Side-chain changes in a nanobody designed against a YciI family protein

The target was a YciI family protein from Leucobacter aridicollis, and the sequence used may represent one domain of it. The site comprised helical surfaces and adjoining loops, and the binder was a 120-residue nanobody (VHH). Every structure and binding outcome described here was computed, and nothing was measured.

Target sequence: MDQPAQKSNLMHILRLEYTGAESEAEPHITGHVDYLERNHARGVFLISGQTVPTEHGGVIIATGVSRREIEAISQTDPFVVAGVGRYTVTTFECGRVSSAVAL

Starting nanobody: QVQLQESGGGLVQPGGSLRLSCAASGSTISTYLLGWYRQDPGKGRELVALINSEGNTSYAGSVKGRFTISRDNAKNTVYLEMSSLKPEDTAVYYCNAFRVDDGGTEYDFWGQGTQVTVSS

Computed backbone of the complex, before any changes:
Amino acid sequence: MDQPAQKSNLMHILRLEYTGAESEAEPHITGHVDYLERNHARGVFLISGQTVPTEHGGVIIATGVSRREIEAISQTDPFVVAGVGRYTVTTFECGRVSSAVAL
Amino acid sequence: QVQLQESGGGLVQPGGSLRLSCAASGSTISTYLLGWYRQDPGKGRELVALINSEGNTSYAGSVKGRFTISRDNAKNTVYLEMSSLKPEDTAVYYCNAFRVDDGGTEYDFWGQGTQVTVSS
């Protein structure tokens, strides 16, 4: 019998895509990294990284906030403010977590 | 415009319990992401627990199952109930209130901290 899904752990996948060429984001990289670091320190961003290959953008795994709250946070990204990036957000209820991951 | 004041810290034996409170004034905190963080001298501040505006919670792995965060919006207060306390839980505990408004402005307020010491 399957173990029941854990409750109360909403998670969000933030898929960042460039609106144009990746090089157009270069002037905003320092601000973007600061945005990532602050939200990792807050505990809202758990995992983030660039796609492979990098021209397809990035991915952030987030928790601890509602869908509306994470959308608002994503709009503070300097890439979004400058119009060189945009996010698609997928929210899911974290049902099962491998014992290899500490959550 | 939000002021946060923590209370409830103190000295407790291993295995003991404490309840921290964080009272907010200046504005309501009902729309804020609320959190408890802790810090040892000379180390970085670490997340302990979060509770969002809808009441959903998340916890650091080291405290999960022992600590409970809750909010009482009517009293403009967030709580941290700590049980099964261990010496490694010794730290200054800080309350935080955070939100981003529709215009993208970040509001990020911190209390001054309350000391928790777990020692025999």
């Amino acid at each position: 019998m399957d173990q029941p899904a854990q409750k109360s752990n909403l998670m969000h996948i933030l898929r960042l895509e460039y609106t144009g060429a990746e090089s157009e984001a270069e002037p905003h990289i320092t601000g973007h990294v600061d945005y990532l670091e602050r939200n990792h320190a807050r505990g809202v961003f758990l995992i983030s990284g660039q796609t492979v290959p990098t021209e397809h953008g990035g991915v952030i795994i987030a928790t601890g906030v509602s869908r509306r709250e994470i959308e608002a946070i994503s709009q503070t990204d300097p890439f979004v403010v400058a119009g060189v990036g945009r996010y698609t957000v997928t929210t899911f209820e974290c049902g099962r977590v491998s014992s290899a991951v500490a959550l | 415009q939000v002021q946060l004041q923590e209370s409830g810290g103190g000295l407790v034996q291993p295995g003991g319990s404490l309840r921290l409170s964080c009272a907010a004034s200046g504005s309501t905190i009902s729309t804020y992401l609320l959190g408890w963080y802790r810090q040892d001298p000379g180390k970085g501040r670490e997340l302990v627990a979060l509770i969002n505006s809808e009441g959903n919670t998340s916890y650091a792995g080291s405290v999960k199952g022992r600590f409970t965060i809750s909010r009482d919006n009517a009293k403009n207060t967030v709580y941290l109930e700590m049980s099964s306390l261990k010496p490694e839980d010794t730290a200054v505990y800080y309350c935080n209130a955070f939100r981003v408004d529709d215009g993208g402005t970040e509001y990020d307020f911190w209390g001054q901290g309350t000391q928790v010491t777990v020692s025999s």

Residues are numbered sequentially along each chain, not by an antibody scheme. In the starting model, the binder's CDR1 and CDR2 loops met target Val65 and Glu69, its framework Tyr37 hydrogen-bonded to the backbone of target Arg42, and its CDR3 reached target Arg38, Arg42, Ala72, Ile73 and Thr76. Each trial changed the binder alone and was compared with the template, meaning the best design up to that point.

Trial 1. For threonine in place of Leu33, in CDR1, predicted affinity was severely compromised. The leucine had rested against target Val65, whereas the variant could not be placed reliably on the target. Threonine is shorter and partly polar, so it probably could not maintain this hydrophobic contact. The starting design remained the template.

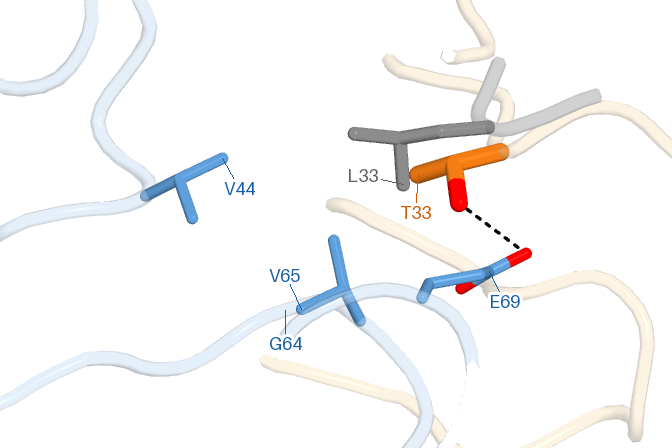
Threonine (new side chain, orange) in place of Leu33 (old, gray), with target Val44, Gly64, Val65 and Glu69 in blue. In every panel, a dashed line is a polar contact in that particular model; only those that persist from model to model count as bonds in the text.

Trial 2. In the computational screen, arginine in place of Glu54, in CDR2, was predicted to weaken binding. The glutamate had only grazed target Ser66. The arginine made no persistent contact, and the binder adopted a different pose. The added length or reversed charge may have disturbed the loop's approach, but so faint an original contact did not explain the loss. The change was discarded.

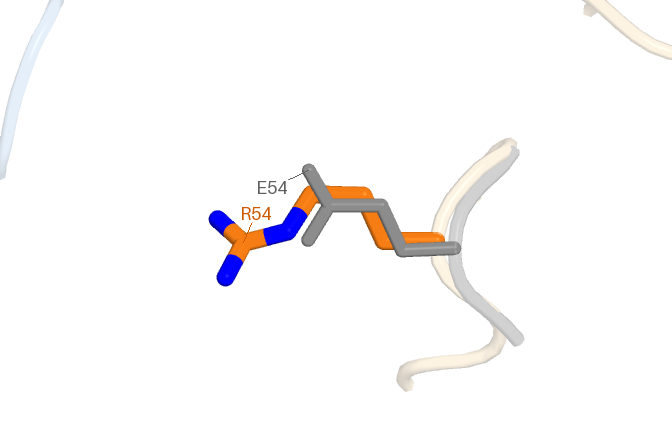
Arginine in place of Glu54, with the old binder laid onto the new pose and no target residue near enough to draw.

Trial 3. A variant combined isoleucine in place of Leu33, tyrosine in place of Asn52 (CDR2), alanine in place of Val100 and tyrosine in place of Asp108 (both CDR3); its predicted affinity fell far below the template's. The pose shifted. Positions 33 and 52 both left target Val65: Ile33 met target Gly64, while Tyr52 lay against target Gly43, Thr63 and Gly64 and hydrogen-bonded to the Gly43 backbone. Of the valine's partners on the target, Ala72, Ile73 and Thr76, the smaller alanine retained only Ile73.

Tyr108 touched target Arg42 but could not reproduce the aspartate's salt bridge. The binder's Glu106 paired with that arginine instead, and its Tyr37 lost hold of it. The new contacts evidently did not compensate for the old, although no single change could be blamed. None was kept.

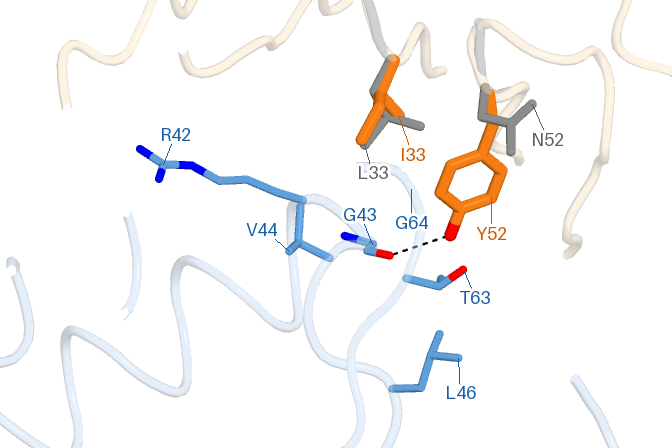
Tyrosine in place of Asn52 and isoleucine in place of Leu33 near target Arg42, Gly43, Thr63 and Gly64, with the old binder laid onto the new pose.

Trial 4. With tyrosine in place of Asn52 alone, modelled binding came out much weaker than for the template. The asparagine had sat against target Val65, and the variant had no dependable binding pose. An aromatic ring was probably too bulky for this spot beside the target loop. This rejected change could by itself have accounted for the loss in trial 3, without showing that the others were harmless.

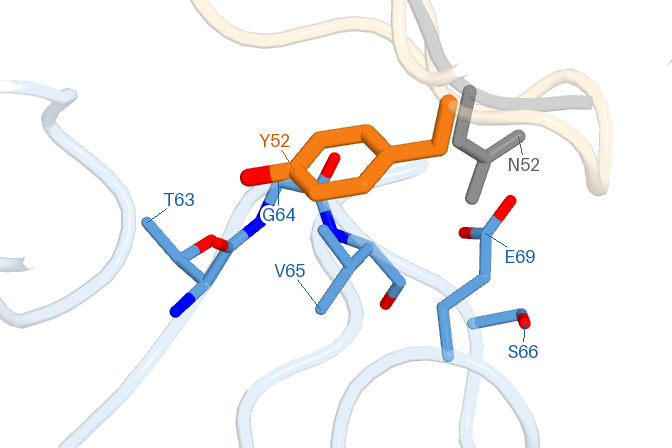
Tyrosine in place of Asn52, overlaid on the earlier pose beside target Gly64, Val65, Ser66 and Glu69.

Trial 5. Given lysine in place of Ser53, in CDR2, the model expected greatly diminished binding. The serine had hydrogen-bonded to target Glu69, and with lysine the complex became uncertain. A positive charge might seem a natural partner for glutamate, but the long side chain probably could not substitute for a short hydroxyl at close range. Serine was retained.

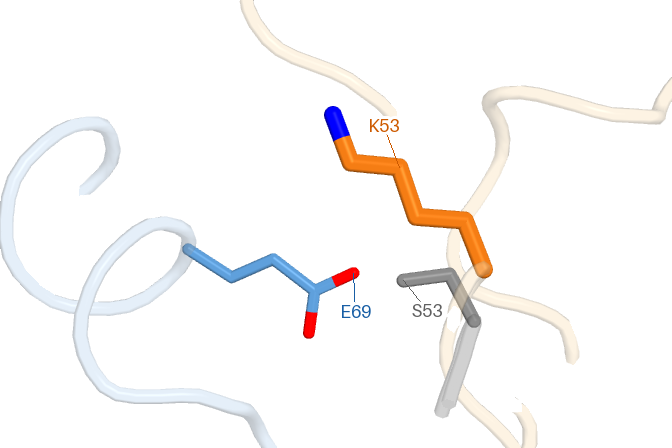
Lysine in place of Ser53, shown with target Glu69.

Trial 6. For isoleucine in place of Leu33, glutamate in place of Ser53, proline in place of Phe98 (CDR3) and glutamine in place of Asp108, predicted affinity was badly compromised. No credible pose emerged. The original residues had engaged target Val65, Glu69, Ile73 and Arg42. Plausible liabilities included a negative charge facing Glu69, removal of the ring against Arg42 and Ile73, and loss of the salt bridge to Arg42. Their effects could not be separated, and the set was dropped.

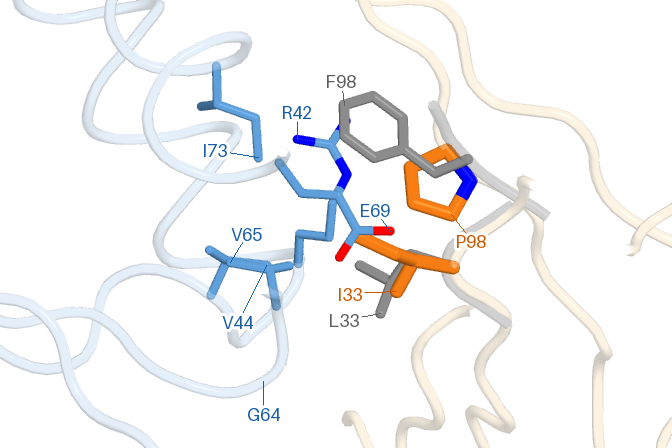
Isoleucine in place of Leu33 and proline in place of Phe98, overlaid on the earlier pose near target Arg42, Val65, Glu69 and Ile73.

Trial 7. Aspartate in place of Glu54 was predicted to strengthen binding. Like the glutamate, it merely brushed target Ser66, but the binder's nearby Asn52 gained a hydrogen bond to target Glu69. The benefit therefore seemed indirect: a shorter acidic side chain may have let CDR2 settle more favorably, consistent with the poorer result for the long, basic arginine. This variant became the template.

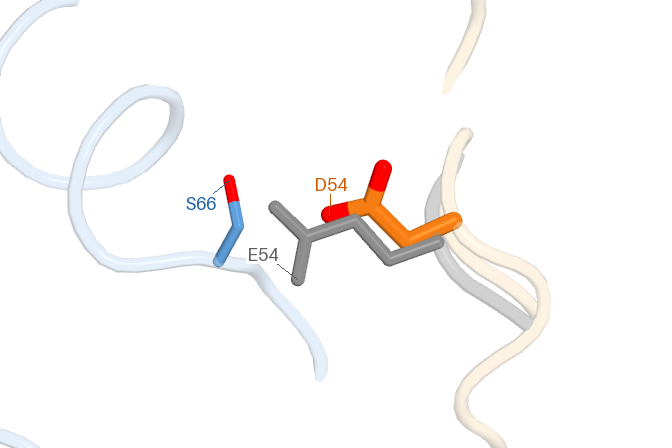
Aspartate in place of Glu54, shown with target Ser66.

Trial 8. A variant carried tryptophan in place of Asn52; its computed affinity decreased sharply relative to the template. The asparagine had by now been touching target Val65 and Glu69 and hydrogen-bonding to the latter. The variant could not be positioned with confidence and was set aside. Together with the tyrosine result, this suggested room for a compact polar group but not a large ring.

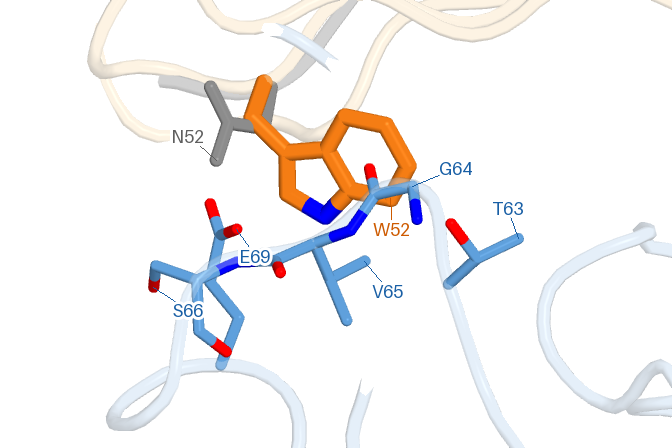
Tryptophan in place of Asn52, overlaid on the earlier pose beside target Gly64, Val65, Ser66 and Glu69.

Trial 9. With alanine in place of Phe98, predicted binding came out far weaker than for the template. The phenyl ring had lain against target Arg42 and Ile73, and without it no reliable complex was obtained. Such a ring can cover both the flat face of an arginine and a branched hydrocarbon, whereas a methyl group presumably left a gap. Phenylalanine stayed.

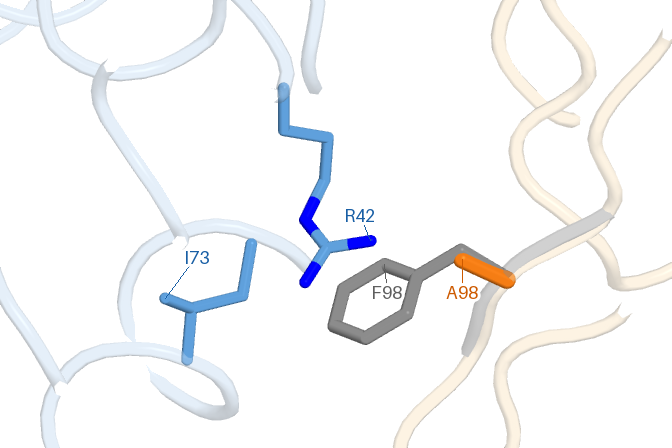
Alanine in place of Phe98, overlaid on the earlier pose with target Arg42 and Ile73.

Trial 10. Given phenylalanine in place of Leu33, the model expected much diminished binding. The ring preserved the contact with target Val65 and also reached target Ile73, so the contacts alone did not explain the loss. Since the smaller threonine had also fared poorly, the position seemed to require leucine's size and shape as well as its hydrophobicity. The template was unchanged.

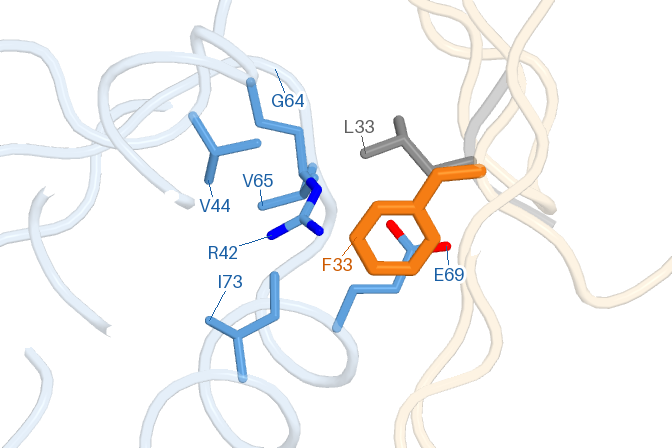
Phenylalanine in place of Leu33, among target Arg42, Val44, Val65 and Ile73.

Trial 11. For proline in place of Gly104, in CDR3, predicted affinity was improved. The glycine had scarcely reached target Thr76, while the proline ring nestled against both Gln75 and Thr76 on the target helix. Proline adds nonpolar surface and restricts the backbone, and either property could have helped seat the loop. The change was carried forward.

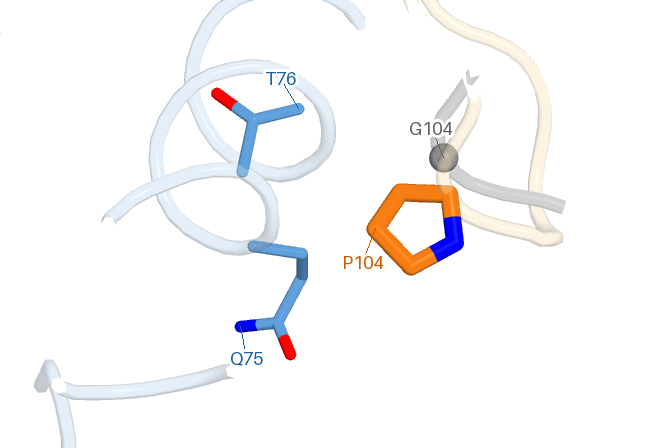
Proline in place of Gly104, shown with target Gln75 and Thr76.

Trial 12. In the screen, isoleucine in place of Glu106, in CDR3, was predicted to leave binding essentially unchanged. The glutamate had formed a salt bridge with target Arg38 and a hydrogen bond with target Thr76. Isoleucine gave up both but still leaned on Thr76, and the binder's Pro104 gained contact with target Val81. Either the polar interactions contributed little or nonpolar contact offset their loss. The template kept its glutamate.

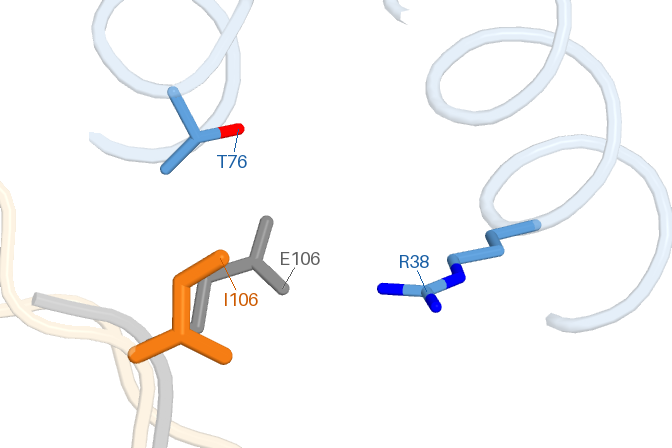
Isoleucine in place of Glu106, shown with target Arg38 and Thr76.

Trial 13. A variant had glycine in place of Phe98; its predicted affinity dropped far below the template's. As with alanine, removing the ring that spanned target Arg42 and Ile73 left no well-defined pose. The agreement pointed to missing bulk as the main cause, although glycine may also have loosened CDR3. The change was not adopted.

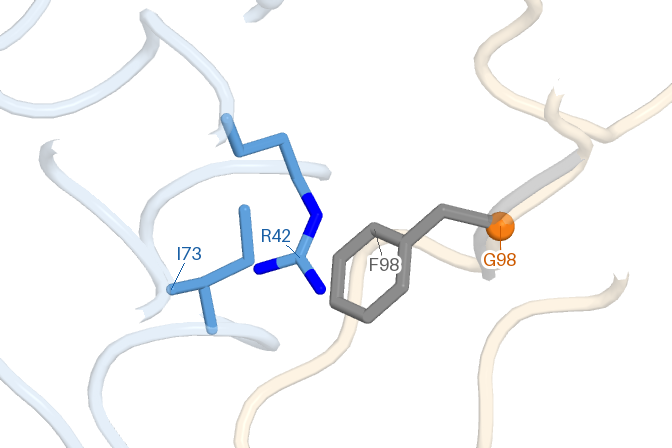
Glycine in place of Phe98, overlaid on the earlier pose with target Arg42 and Ile73.

Trial 14. With phenylalanine in place of Leu50 and threonine in place of Ser58 (both CDR2), plus aspartate in place of Gly103 and isoleucine in place of Glu106 (both CDR3), modelled binding came out stronger than for the template. Leu50 had only skimmed target Arg42, Gly43 and Val44, whereas Phe50 lay firmly against target Gly43, Val44 and Gly64. Glycines leave their backbone exposed, offering a flat surface for a ring. The binder's Leu33 also gained contact with target Arg42.

Position 58 stayed marginal to target Gly64, and position 103 had no lasting contact before or after. Ile106 again kept its contact with target Thr76 while forfeiting the salt bridge and hydrogen bond. The contacts made Phe50 the likeliest contributor, but it was not tested alone. All four changes entered the template.

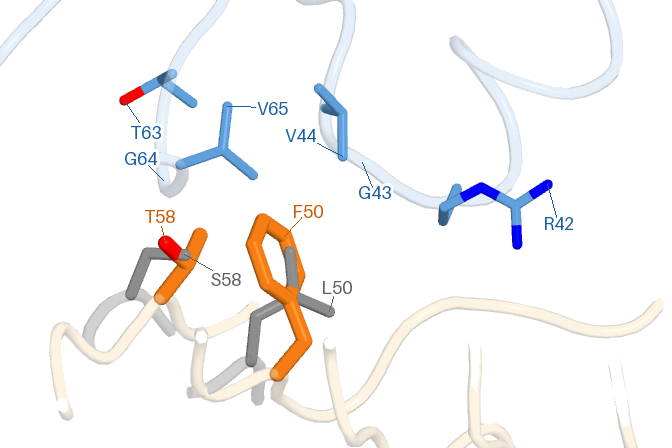
Phenylalanine in place of Leu50 and threonine in place of Ser58, near target Arg42, Gly43, Val44 and Gly64.

Trial 15. Given threonine in place of Leu33 on this template, the model expected severely diminished binding. Leucine had bridged target Arg42 and Val65, but threonine held neither, and the backbone of the binder's Ser53 lost its hydrogen bond to target Glu69. As in trial 1, the shorter side chain seemed to leave a space unfilled, here with consequences for CDR2. Leucine was retained.

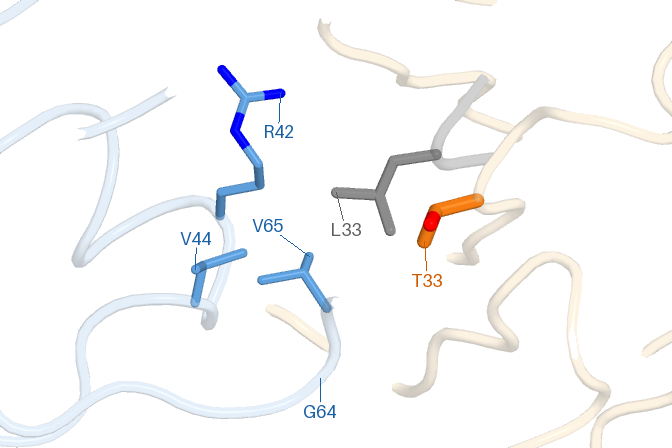
Threonine in place of Leu33, among target Arg42, Val44, Gly64 and Val65.

Trial 16. For tyrosine in place of Phe50, proline in place of Asn56 and isoleucine in place of Thr57 (all CDR2), with isoleucine in place of Asp108, predicted affinity was heavily compromised. The variant lacked a trustworthy pose. Asn56 had been only lightly in touch with target Ser8 and Gly64, and Thr57 had no stable partner. Crowding of the target's glycines by the added hydroxyl, distortion of CDR2 by proline and loss of the salt bridge to target Arg42 were all possible causes. None of the changes was kept.

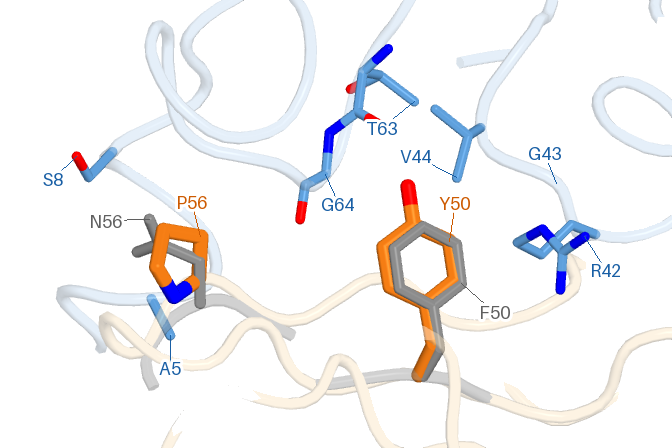
Tyrosine in place of Phe50 and proline in place of Asn56, overlaid on the earlier pose near target Ser8, Gly43, Val44 and Gly64.

Trial 17. Leucine in place of Phe50, serine in place of Asn56, tyrosine in place of Asp103 and glycine in place of Pro104 were together predicted to weaken binding greatly. No convincing complex was found. The set removed the ring against target Gly43, Val44 and Gly64 and the proline against target Gln75 and Thr76. However, earlier templates had held a pose with Leu50 and Gly104, so the peripheral changes at 56 and 103, or the combination, may have mattered too. The template stood.

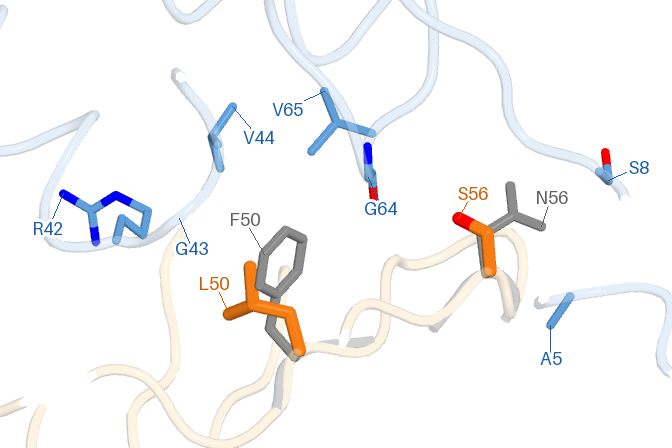
Leucine in place of Phe50 and serine in place of Asn56, overlaid on the earlier pose near target Ser8, Gly43, Val44 and Gly64.

Trial 18. A variant carried threonine in place of Gly55, in CDR2; its predicted affinity roughly matched the template's. Neither residue made sustained contact with the target. The loop apparently tolerated a small side chain here without profiting from it, and glycine was kept.

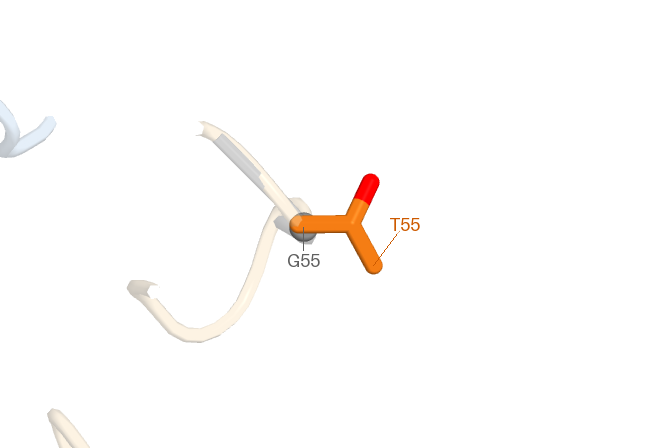
Threonine in place of Gly55, with no target residue near enough to draw.

Trial 19. With glutamate in place of Asp54, tryptophan in place of Val100, valine in place of Ile106 and proline in place of Asp108, computed binding came out far weaker than for the template. The pose could not be established. Tryptophan may have been too large for the valine's seat on target Ala72, Ile73 and Thr76, and proline could not pair with target Arg42. The set also reversed the favorable change near target Ser66 and shortened a side chain touching target Thr76. No one cause was isolated, and the variant was rejected.

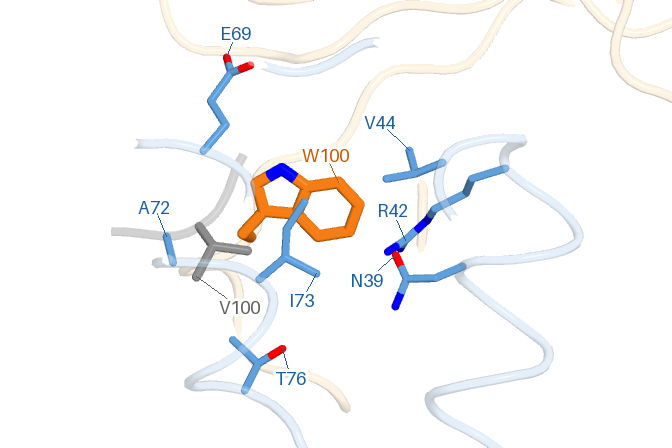
Tryptophan in place of Val100, among target Arg42, Glu69, Ala72, Ile73 and Thr76.

The best design overall was that of trial 14, with a confidently modelled interface and far better predicted binding than the start. It carried Phe50, Asp54, Thr58, Asp103, Pro104 and Ile106. Its framework Lys64 also hydrogen-bonded to the backbone of target Leu103.

Final nanobody: QVQLQESGGGLVQPGGSLRLSCAASGSTISTYLLGWYRQDPGKGRELVAFINSDGNTTYAGSVKGRFTISRDNAKNTVYLEMSSLKPEDTAVYYCNAFRVDDDPTIYDFWGQGTQVTVSS

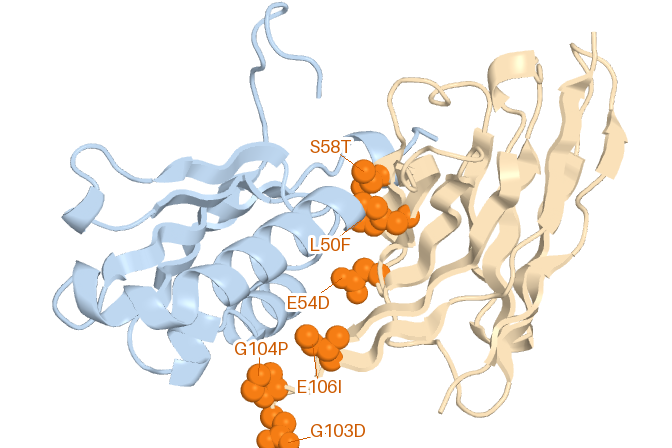
The final complex, with the target in pale blue, the binder in pale orange and side chains differing from the start as orange spheres.

Against this target, the predictions favored a closely fitted nonpolar center: leucine at binder position 33 against target Arg42 and Val65, and phenylalanine at 98 against target Arg42 and Ile73. Target Glu69 was best served by the compact polar side chains of binder Asn52 and Ser53, with aspartate at 54 helping indirectly. Proline at binder position 104 suited target Gln75 and Thr76, while 106 accepted either glutamate or isoleucine.

Evidence was less direct for binder Phe50 over target Gly43, Val44 and Gly64, Val100 on the target helix, and Asp108 paired with target Arg42, because these positions changed only in combinations. Binder Tyr37, which also held that arginine, was never varied. The predictions argued against threonine or phenylalanine at 33, large rings at 52, long basic side chains at 53 or 54, and small residues at 98.